The starting design was a 63-residue minibinder modelled against the AP complex sigma subunit from Blastocystis.

Target sequence: MIQWVLLVSRQGKIRLQQFYTGATPREIQSITRNAINQVLSRPARYCNYIEQKDSKIVFKRFASLYFIISIDKDENELMALEFIQHYVEVLDQYYGNVCELDIIFHYDKAYHVLNELCIGGRILETNKREILRVCTAQDKMETDAKAASKTGFAGLSSLGL

Starting binder sequence: QSPPEYISEELLREVLEVLRNFERLEAREGARMEEAERREFRRVKYYAYLARKQFREQLEREQ

The two are predicted to dock like this:
Amino acid sequence: MIQWVLLVSRQGKIRLQQFYTGATPREIQSITRNAINQVLSRPARYCNYIEQKDSKIVFKRFASLYFIISIDKDENELMALEFIQHYVEVLDQYYGNVCELDIIFHYDKAYHVLNELCIGGRILETNKREILRVCTAQDKMETDAKAASKTGFAGLSSLGL
Amino acid sequence: QSPPEYISEELLREVLEVLRNFERLEAREGARMEEAERREFRRVKYYAYLARKQFREQLEREQ
């Protein structure tokens, strides 16, 4: 199972953080700081796996973003790398050639995609087309809700929306 | 994706920091800079321009 997911800049700034464990905020801060330091200090020619006492850290860099996940000790590292690759591919199509600023500007979209890929640390068997359909539908509903809010009671609210 | 309709001072600071980080990367790496990073740098320049413009327009409206 996946314990947590981080998207982190080259400078160590967290752009996305999702924990599937019951860690407290203080524990999360300690875990993330330690993981980021280990990943960012690792020489580029070394493997994308870092052994921990009770887990494994799997990571990969795509341009200016590090995708970092923690998995259970008995979980498959190759599955974890495939998950990262799949996440990046969906983000790339959803944002249109994703970069760090896209995540900063619209961080909720990155969480929506992640939630279609992984629930409670369990990886879901969902294809890219279905994930994009669901996320695009959520975007449309949010856009429609914002438009209704701007028109106030005179618009869609008076029609029982 | 374009910048959001509202740009806070904090968000603009983040955008400009990302731009500065790419400027430092280009200065350090030069011709060795990865093509994916070059593509991202071009987009970051454009996004920073849009974010500054949006922020300036917001300030003018508040006047």

The binder lay against the target through its N-terminal loop and two helices. Binder P3, P4, L11, V15, V18, V44 and Y47 covered a hydrophobic patch formed by target L101 and F105. Binder E40 and R43 reached the neighboring target loops, while several binder glutamates paired with basic target residues, including K13, R15 and R61.

All structures and effects came from computation and interface scores, and none was measured experimentally. Each candidate was built on the baseline, the best design up to that point, and compared with it. Below, residues belong to the binder unless marked as the target's.

## Candidate 1

The change R43->K replaced a helix 2 arginine that hydrogen-bonded to the backbone of target G96 and N97, packed against N97 and formed a salt bridge with target D102. It was predicted to boost binding, and K43 entered the baseline. Lysine kept the backbone bonds and salt bridge but rested on target C99 instead of N97. Its smaller charged tip may have fitted this loop more easily.

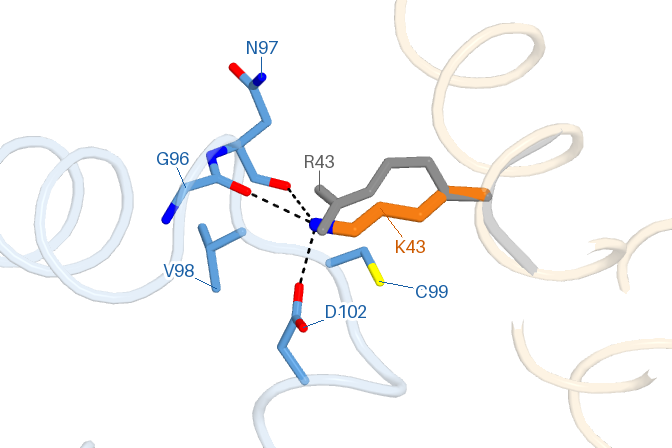
R43->K beside target G96, N97, C99 and D102, with the old side chain gray, the new one orange and target residues blue. Throughout, dashed lines are the polar contacts of just the one model drawn; the description keeps to bonds found in a majority of the models.

## Candidate 2

In E14->Q + E37->D + V44->F, the original glutamates paired with target arginines, E14 with R15 and E37 with R10 and R61, while V44 touched target L101. This candidate was far inferior by the score, and no reliable binding position emerged. Lost charge, shorter reach or added bulk could each have contributed.

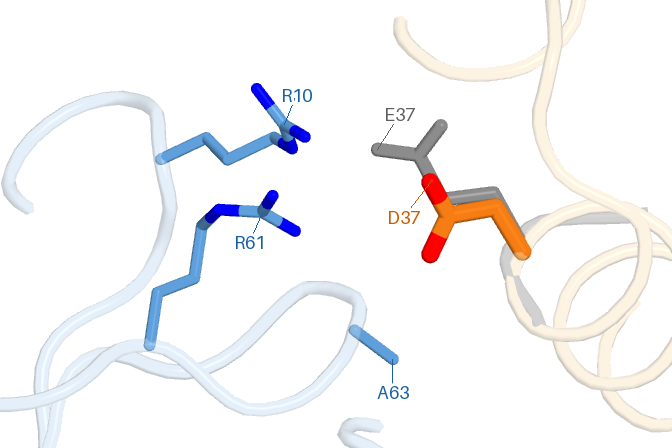
E37->D near target R10, R61 and A63, with the variant overlaid on the earlier pose.

## Candidate 3

Y47->W altered a helix 2 tyrosine that lay against target C99, L101, D102 and F105 and hydrogen-bonded to D102. Predicted binding diminished sharply. Tryptophan still reached target L101 and F105 but lost C99 and D102, suggesting that a larger ring could not reproduce tyrosine's fit across both nonpolar and polar surface.

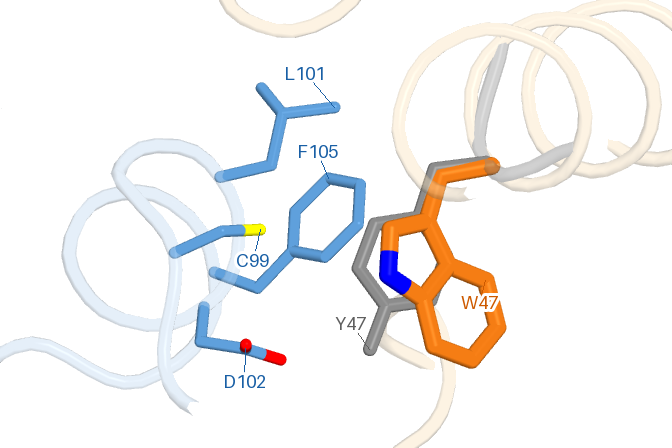
Y47->W among target C99, L101, D102 and F105.

## Candidate 4

P4->L + E40->M + Y47->F changed a proline resting on target F105, a glutamate hydrogen-bonded to target S64 and the backbone of S64 and E100, and the tyrosine bonded to target D102. The score placed it far below the baseline, and its pose was uncertain. Removing polar groups at both 40 and 47 was a plausible cause, although no change was isolated.

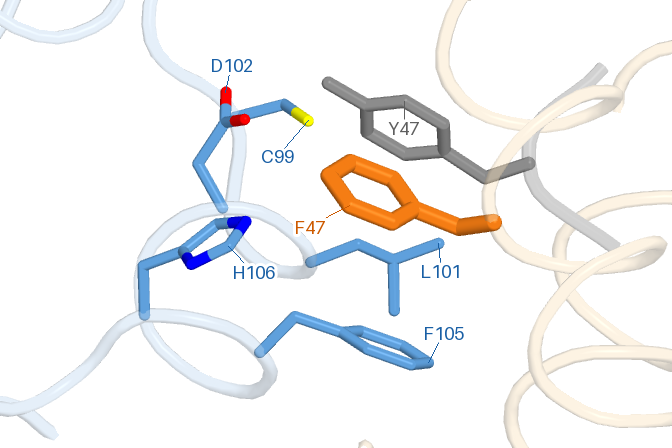
Y47->F with target C99, L101, D102, F105 and H106.

## Candidate 5

The loop between the helices received E34->S, at a glutamate that formed a salt bridge with target R61. The change was predicted to diminish binding. Serine made no lasting target contact, probably because it was too short and lacked the charge to attract the arginine.

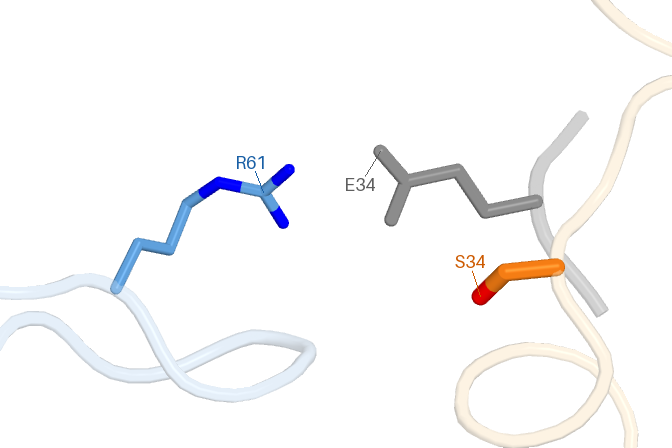
E34->S near target R61.

## Candidate 6

K43->H exchanged the lysine that engaged the target G96 and N97 backbone, C99 and D102. The result was inferior by the score. Histidine only grazed target N97, and Y47 stopped packing against target D102. A shorter, mostly neutral ring apparently could not replace lysine's reach and charge.

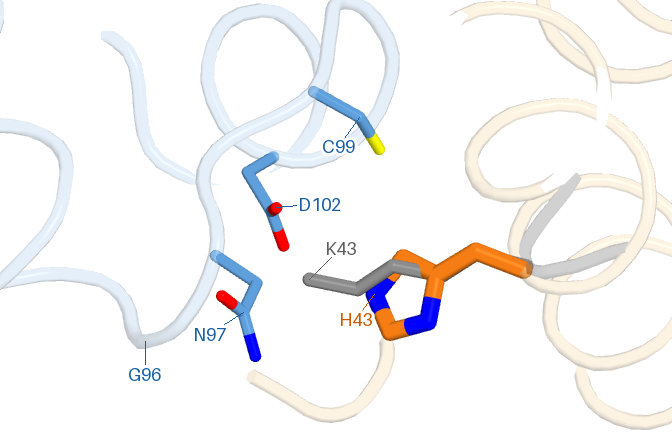
K43->H beside target G96, N97, C99 and D102.

## Candidate 7

E5->Y + E40->Q + K43->D involved a loop glutamate that brushed target K150, the glutamate bonded to target S64 and E100, and the lysine paired with target D102. Together they were predicted to diminish binding greatly.

Y5 found no stable partner. Q40 kept a bond to target S64 and gained one to the V98 backbone, but lost the original backbone bonds. D43 scarcely touched the target, and Y47 lost its hold on target D102. Reversing the charge near D102 was a likely, though unproven, contributor.

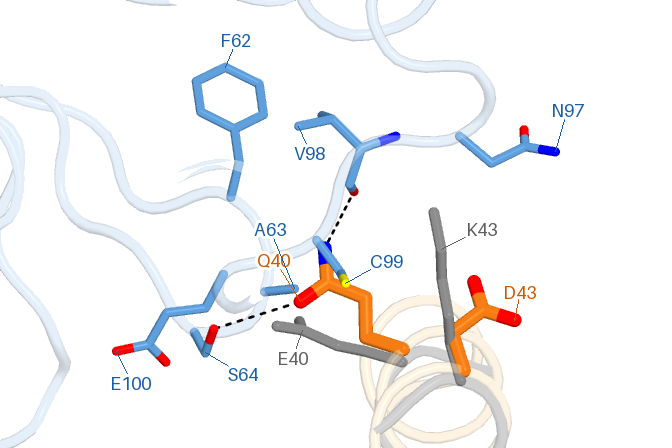
E40->Q + K43->D near target A63, S64, N97, V98, C99 and E100.

## Candidate 8

P4->Y + L11->Y + V44->W placed aromatic rings where P4 and L11 met target F105 and V44 met target L101. By the score, the candidate was markedly inferior, and it could not be placed on the target with confidence. The combined bulk may have overfilled an already closely packed surface.

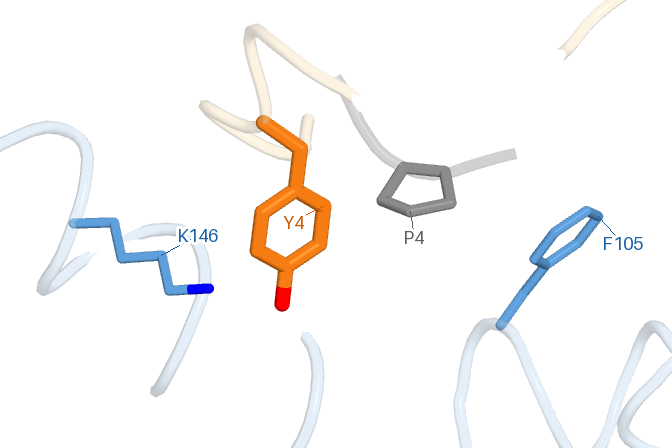
P4->Y near target F105 and K146, with the variant overlaid on the earlier pose.

## Candidate 9

L11->P + E34->K + E40->F replaced residues that contacted target F105, target R61, and target S64, C99 and E100, respectively. A large loss of binding was predicted, with no dependable pose. Proline can strain a helix, lysine could repel target R61, and phenylalanine cannot make glutamate's hydrogen bonds, but these effects could not be separated.

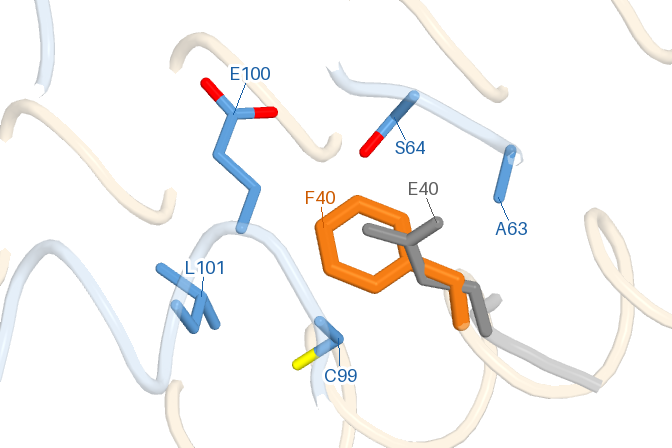
E40->F near target A63, S64, C99, E100 and L101, with the variant overlaid on the earlier pose.

## Candidate 10

Before V18->L + A36->F + E40->V, V18 sat against target E100 and L101, A36 skimmed target A63, and E40 bonded to target S64 and E100. The combination proved far inferior by the score and left the binding position unresolved. Crowding at 18 or 36, or lost hydrogen bonds at 40, might have been responsible.

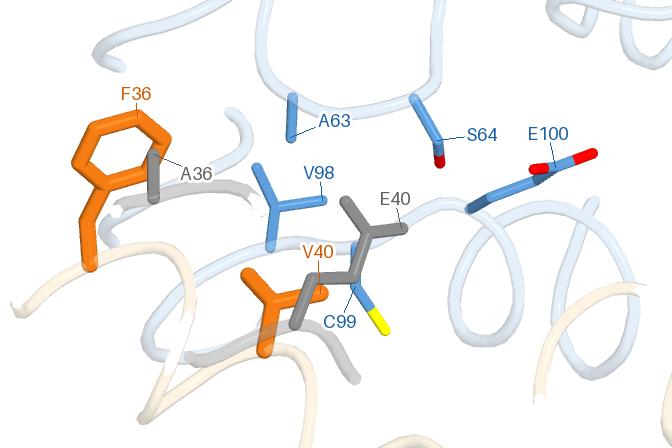
A36->F + E40->V near target A63, S64, V98, C99 and E100.

## Candidate 11

Q1->S + P4->A + Y47->S shortened three side chains. Q1 had packed against target Y95 and H106 and bonded to K109, P4 had touched target F105, and Y47 had spanned target C99, L101, D102 and F105. The set was predicted to diminish binding.

A4 and S47 retained only marginal contact. A new bond from S1 to target D102 and a salt bridge from E5 to target K146 may have partly offset the lost packing.

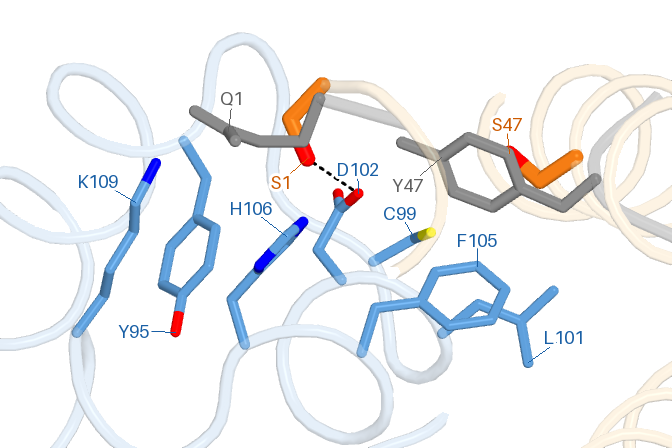
Q1->S + Y47->S with target Y95, L101, D102, F105, H106 and K109.

## Candidate 12

E17->V changed a helix 1 glutamate that paired with target K13. The candidate was inferior to the baseline by the score. Valine held no steady contact, which suggested that this position contributed through its charge.

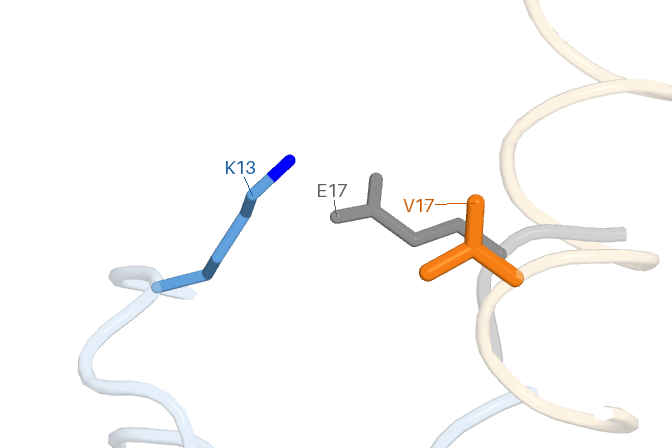
E17->V near target K13.

## Candidate 13

P3->E + K43->S + Y47->V replaced a proline on target F105 along with both helix 2 residues that bonded to target D102. Binding was predicted to diminish steeply. E3 merely brushed target H106, S43 kept only target C99, and V47 kept only target L101 and F105. Losing the bonds to D102 and the adjacent target loop probably mattered, although the P3 change may have added to the effect.

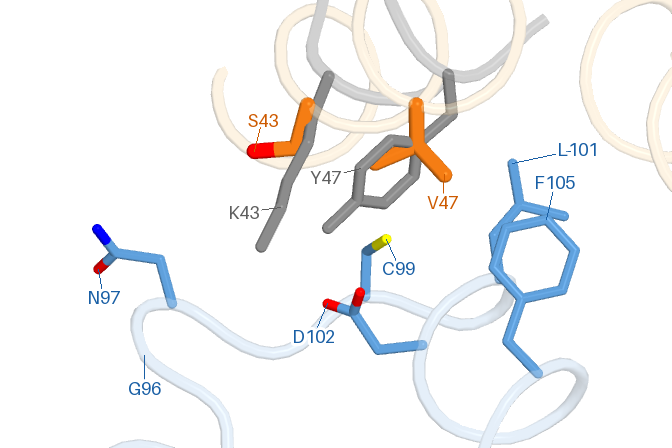
K43->S + Y47->V with target G96, N97, C99, L101, D102 and F105.

## Candidate 14

V18->P fell within helix 1, where valine packed against target E100 and L101. This change was far inferior by the score, and the model gave no trustworthy pose. Proline lacks the backbone NH needed for helical hydrogen bonding, so it probably distorted the helix facing the target.

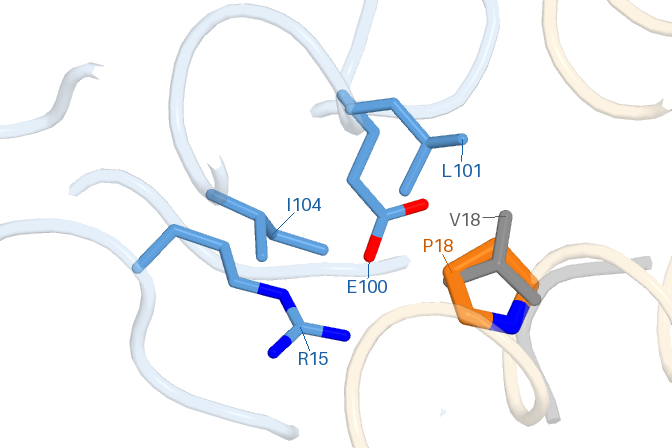
V18->P near target R15, E100, L101 and I104.

## Candidate 15

N21->E + F22->H + L25->Y lay along helix 1. N21 had bonded to and packed against target Q11, F22 had rested on target S64, and L25 had no consistent contact. The combination was predicted to boost binding greatly, and all three changes joined K43 in the baseline.

E21 formed a salt bridge with target R10 and stayed against Q11, despite lying near the like-charged target E100. H22 hydrogen-bonded to target E100, and Y25 packed against target R10. E37 gave up its bridge to R10, and both E37 and E40 settled against target A63. The gain plausibly came from better matching this charged surface, but could not be assigned to one change.

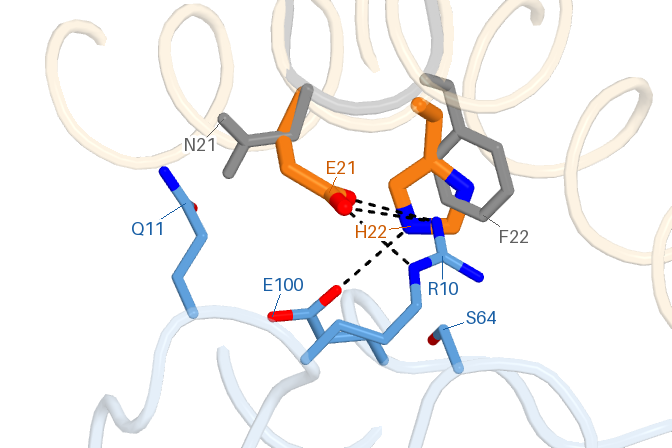
N21->E + F22->H with target R10, Q11, S64 and E100.

## Candidate 16

In H22->E + R24->S + V44->F, H22 had bonded to target E100, R24 had no regular partner, and V44 had touched target L101. The candidate was much inferior by the score.

E22 paired with target R10 but brought negative charge close to E100, while S24 remained unengaged. F44 spread over target C99, E100 and L101, and E40 lost its bond to the E100 backbone. Repulsion or crowding around E100 may have outweighed the new contacts.

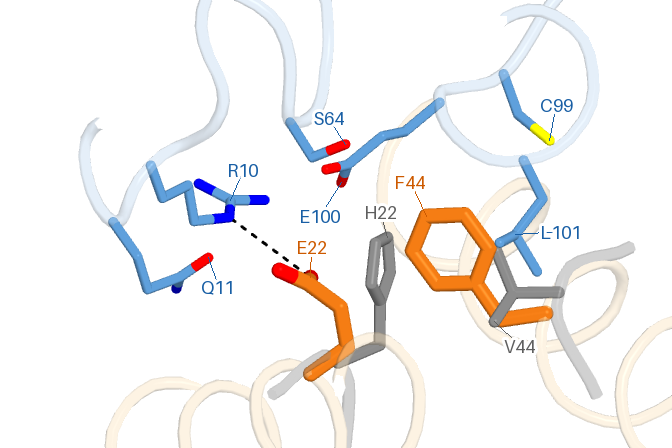
H22->E + V44->F with target R10, S64, C99, E100 and L101.

## Candidate 17

L11->P + V15->A + E40->D changed L11 on target F105, V15 on target L101 and F105, and E40 in its network with target A63, S64, C99 and E100. These changes were predicted to diminish binding.

P11 and A15 kept their partners, so proline at 11 did not by itself preclude a modelled complex. D40 still touched target A63 and bonded to S64 but lost the backbone bonds, possibly because it was too short. Y47 also lost its bond to target D102.

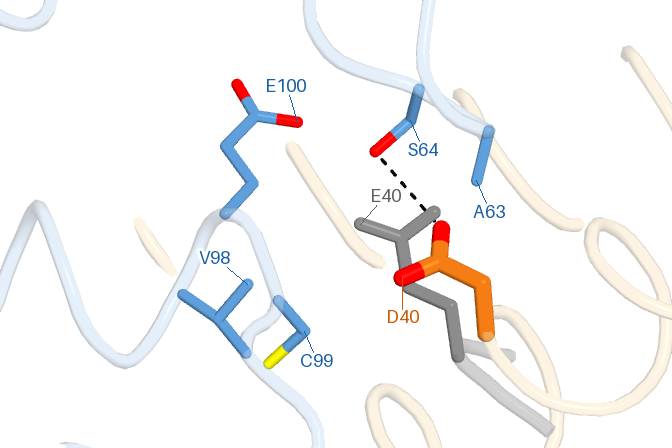
E40->D near target A63, S64, V98, C99 and E100.

## Candidate 18

V15->I + E17->A + K43->L altered the valine on target L101 and F105, the glutamate paired with target K13, and the lysine bonded to target G96, N97 and D102. The score rated it inferior. I15 kept its contacts, although L11 slipped off target F105. A17 lost its partner, and L43 retained only target C99. The missing charges offered a likely explanation, consistent with the earlier single changes at 17 and 43.

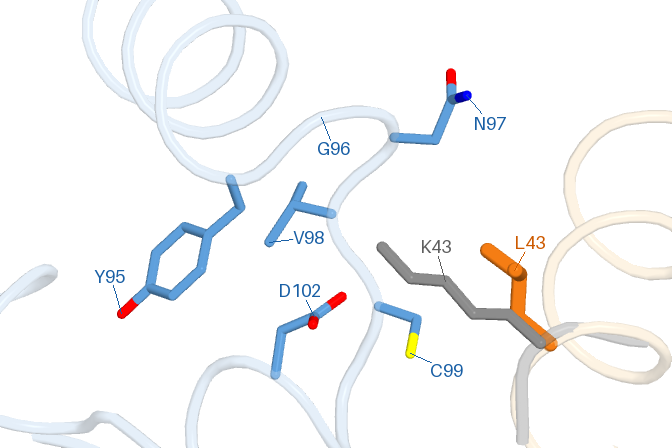
K43->L beside target G96, N97, C99 and D102.

## Candidate 19

Y25->N replaced the tyrosine lying against target R10. It was predicted to diminish binding severely. Asparagine made no persistent contact, the binder shifted, and the salt bridges from E21 to target R10 and from E14 to target K13 disappeared. The aromatic ring therefore seemed to help hold helix 1 in position.

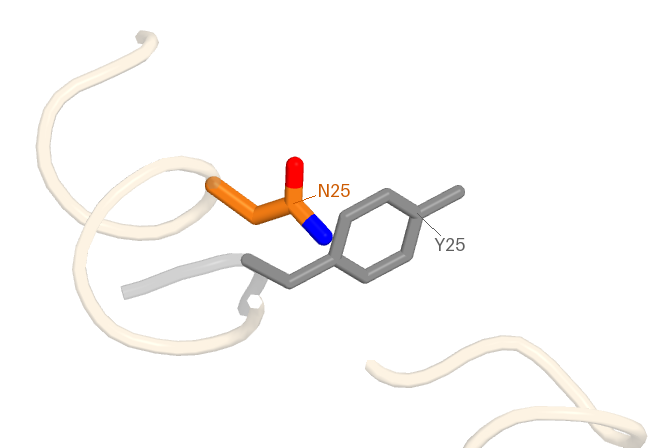
Y25->N with the old binder overlaid on the new pose and no target residue close enough to draw.

## Final design

The best design was candidate 15, carrying N21->E + F22->H + L25->Y + R43->K. It was far superior to the starting design by the score, and its interface was predicted with confidence.

Final binder sequence: QSPPEYISEELLREVLEVLREHERYEAREGARMEEAERREFRKVKYYAYLARKQFREQLEREQ

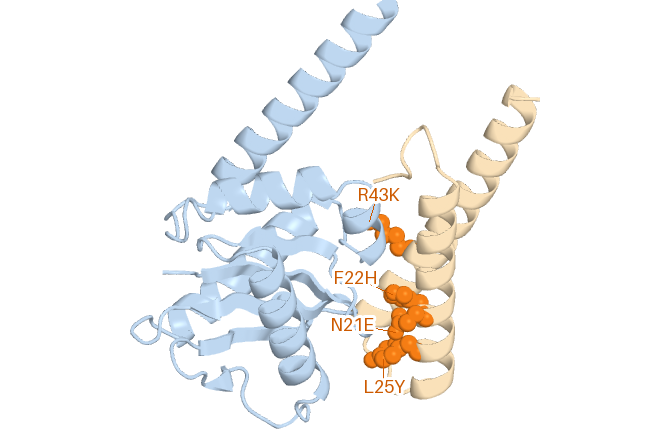
The final complex, with the target pale blue, the binder pale orange and the side chains that differ from the start as orange spheres.

## What the predictions favored

The predictions favored a closely fitted hydrophobic center on target L101 and F105, supplied by P3, P4, L11, V15, V18 and V44. Tyrosine suited position 47, where it covered this patch and also bonded to target D102. Lysine was preferred at 43, reaching both D102 and the target G96 and N97 backbone. Glutamate appeared to suit position 40, with the length to bond to target S64 and the E100 backbone, although it was only ever changed alongside other residues.

Around this center, the predictions favored acidic side chains facing the target's basic residues: E14 and E17 near K13 and R15, and E34 and E37 near R61. The support was most direct for E17 and E34, though the E34 salt bridge was not among the final design's contacts. Target R10 and E100 were best matched by E21, H22 and Y25 together, with only Y25 tested separately.

The predictions argued against proline at 18, tryptophan at 47, histidine at 43, asparagine at 25, and removing the charge at 17 or 34. Less certain evidence from combined changes also disfavored bulky rings at 44, added negative charge near target E100 or D102 through positions 22 or 43, and nonpolar side chains at 40.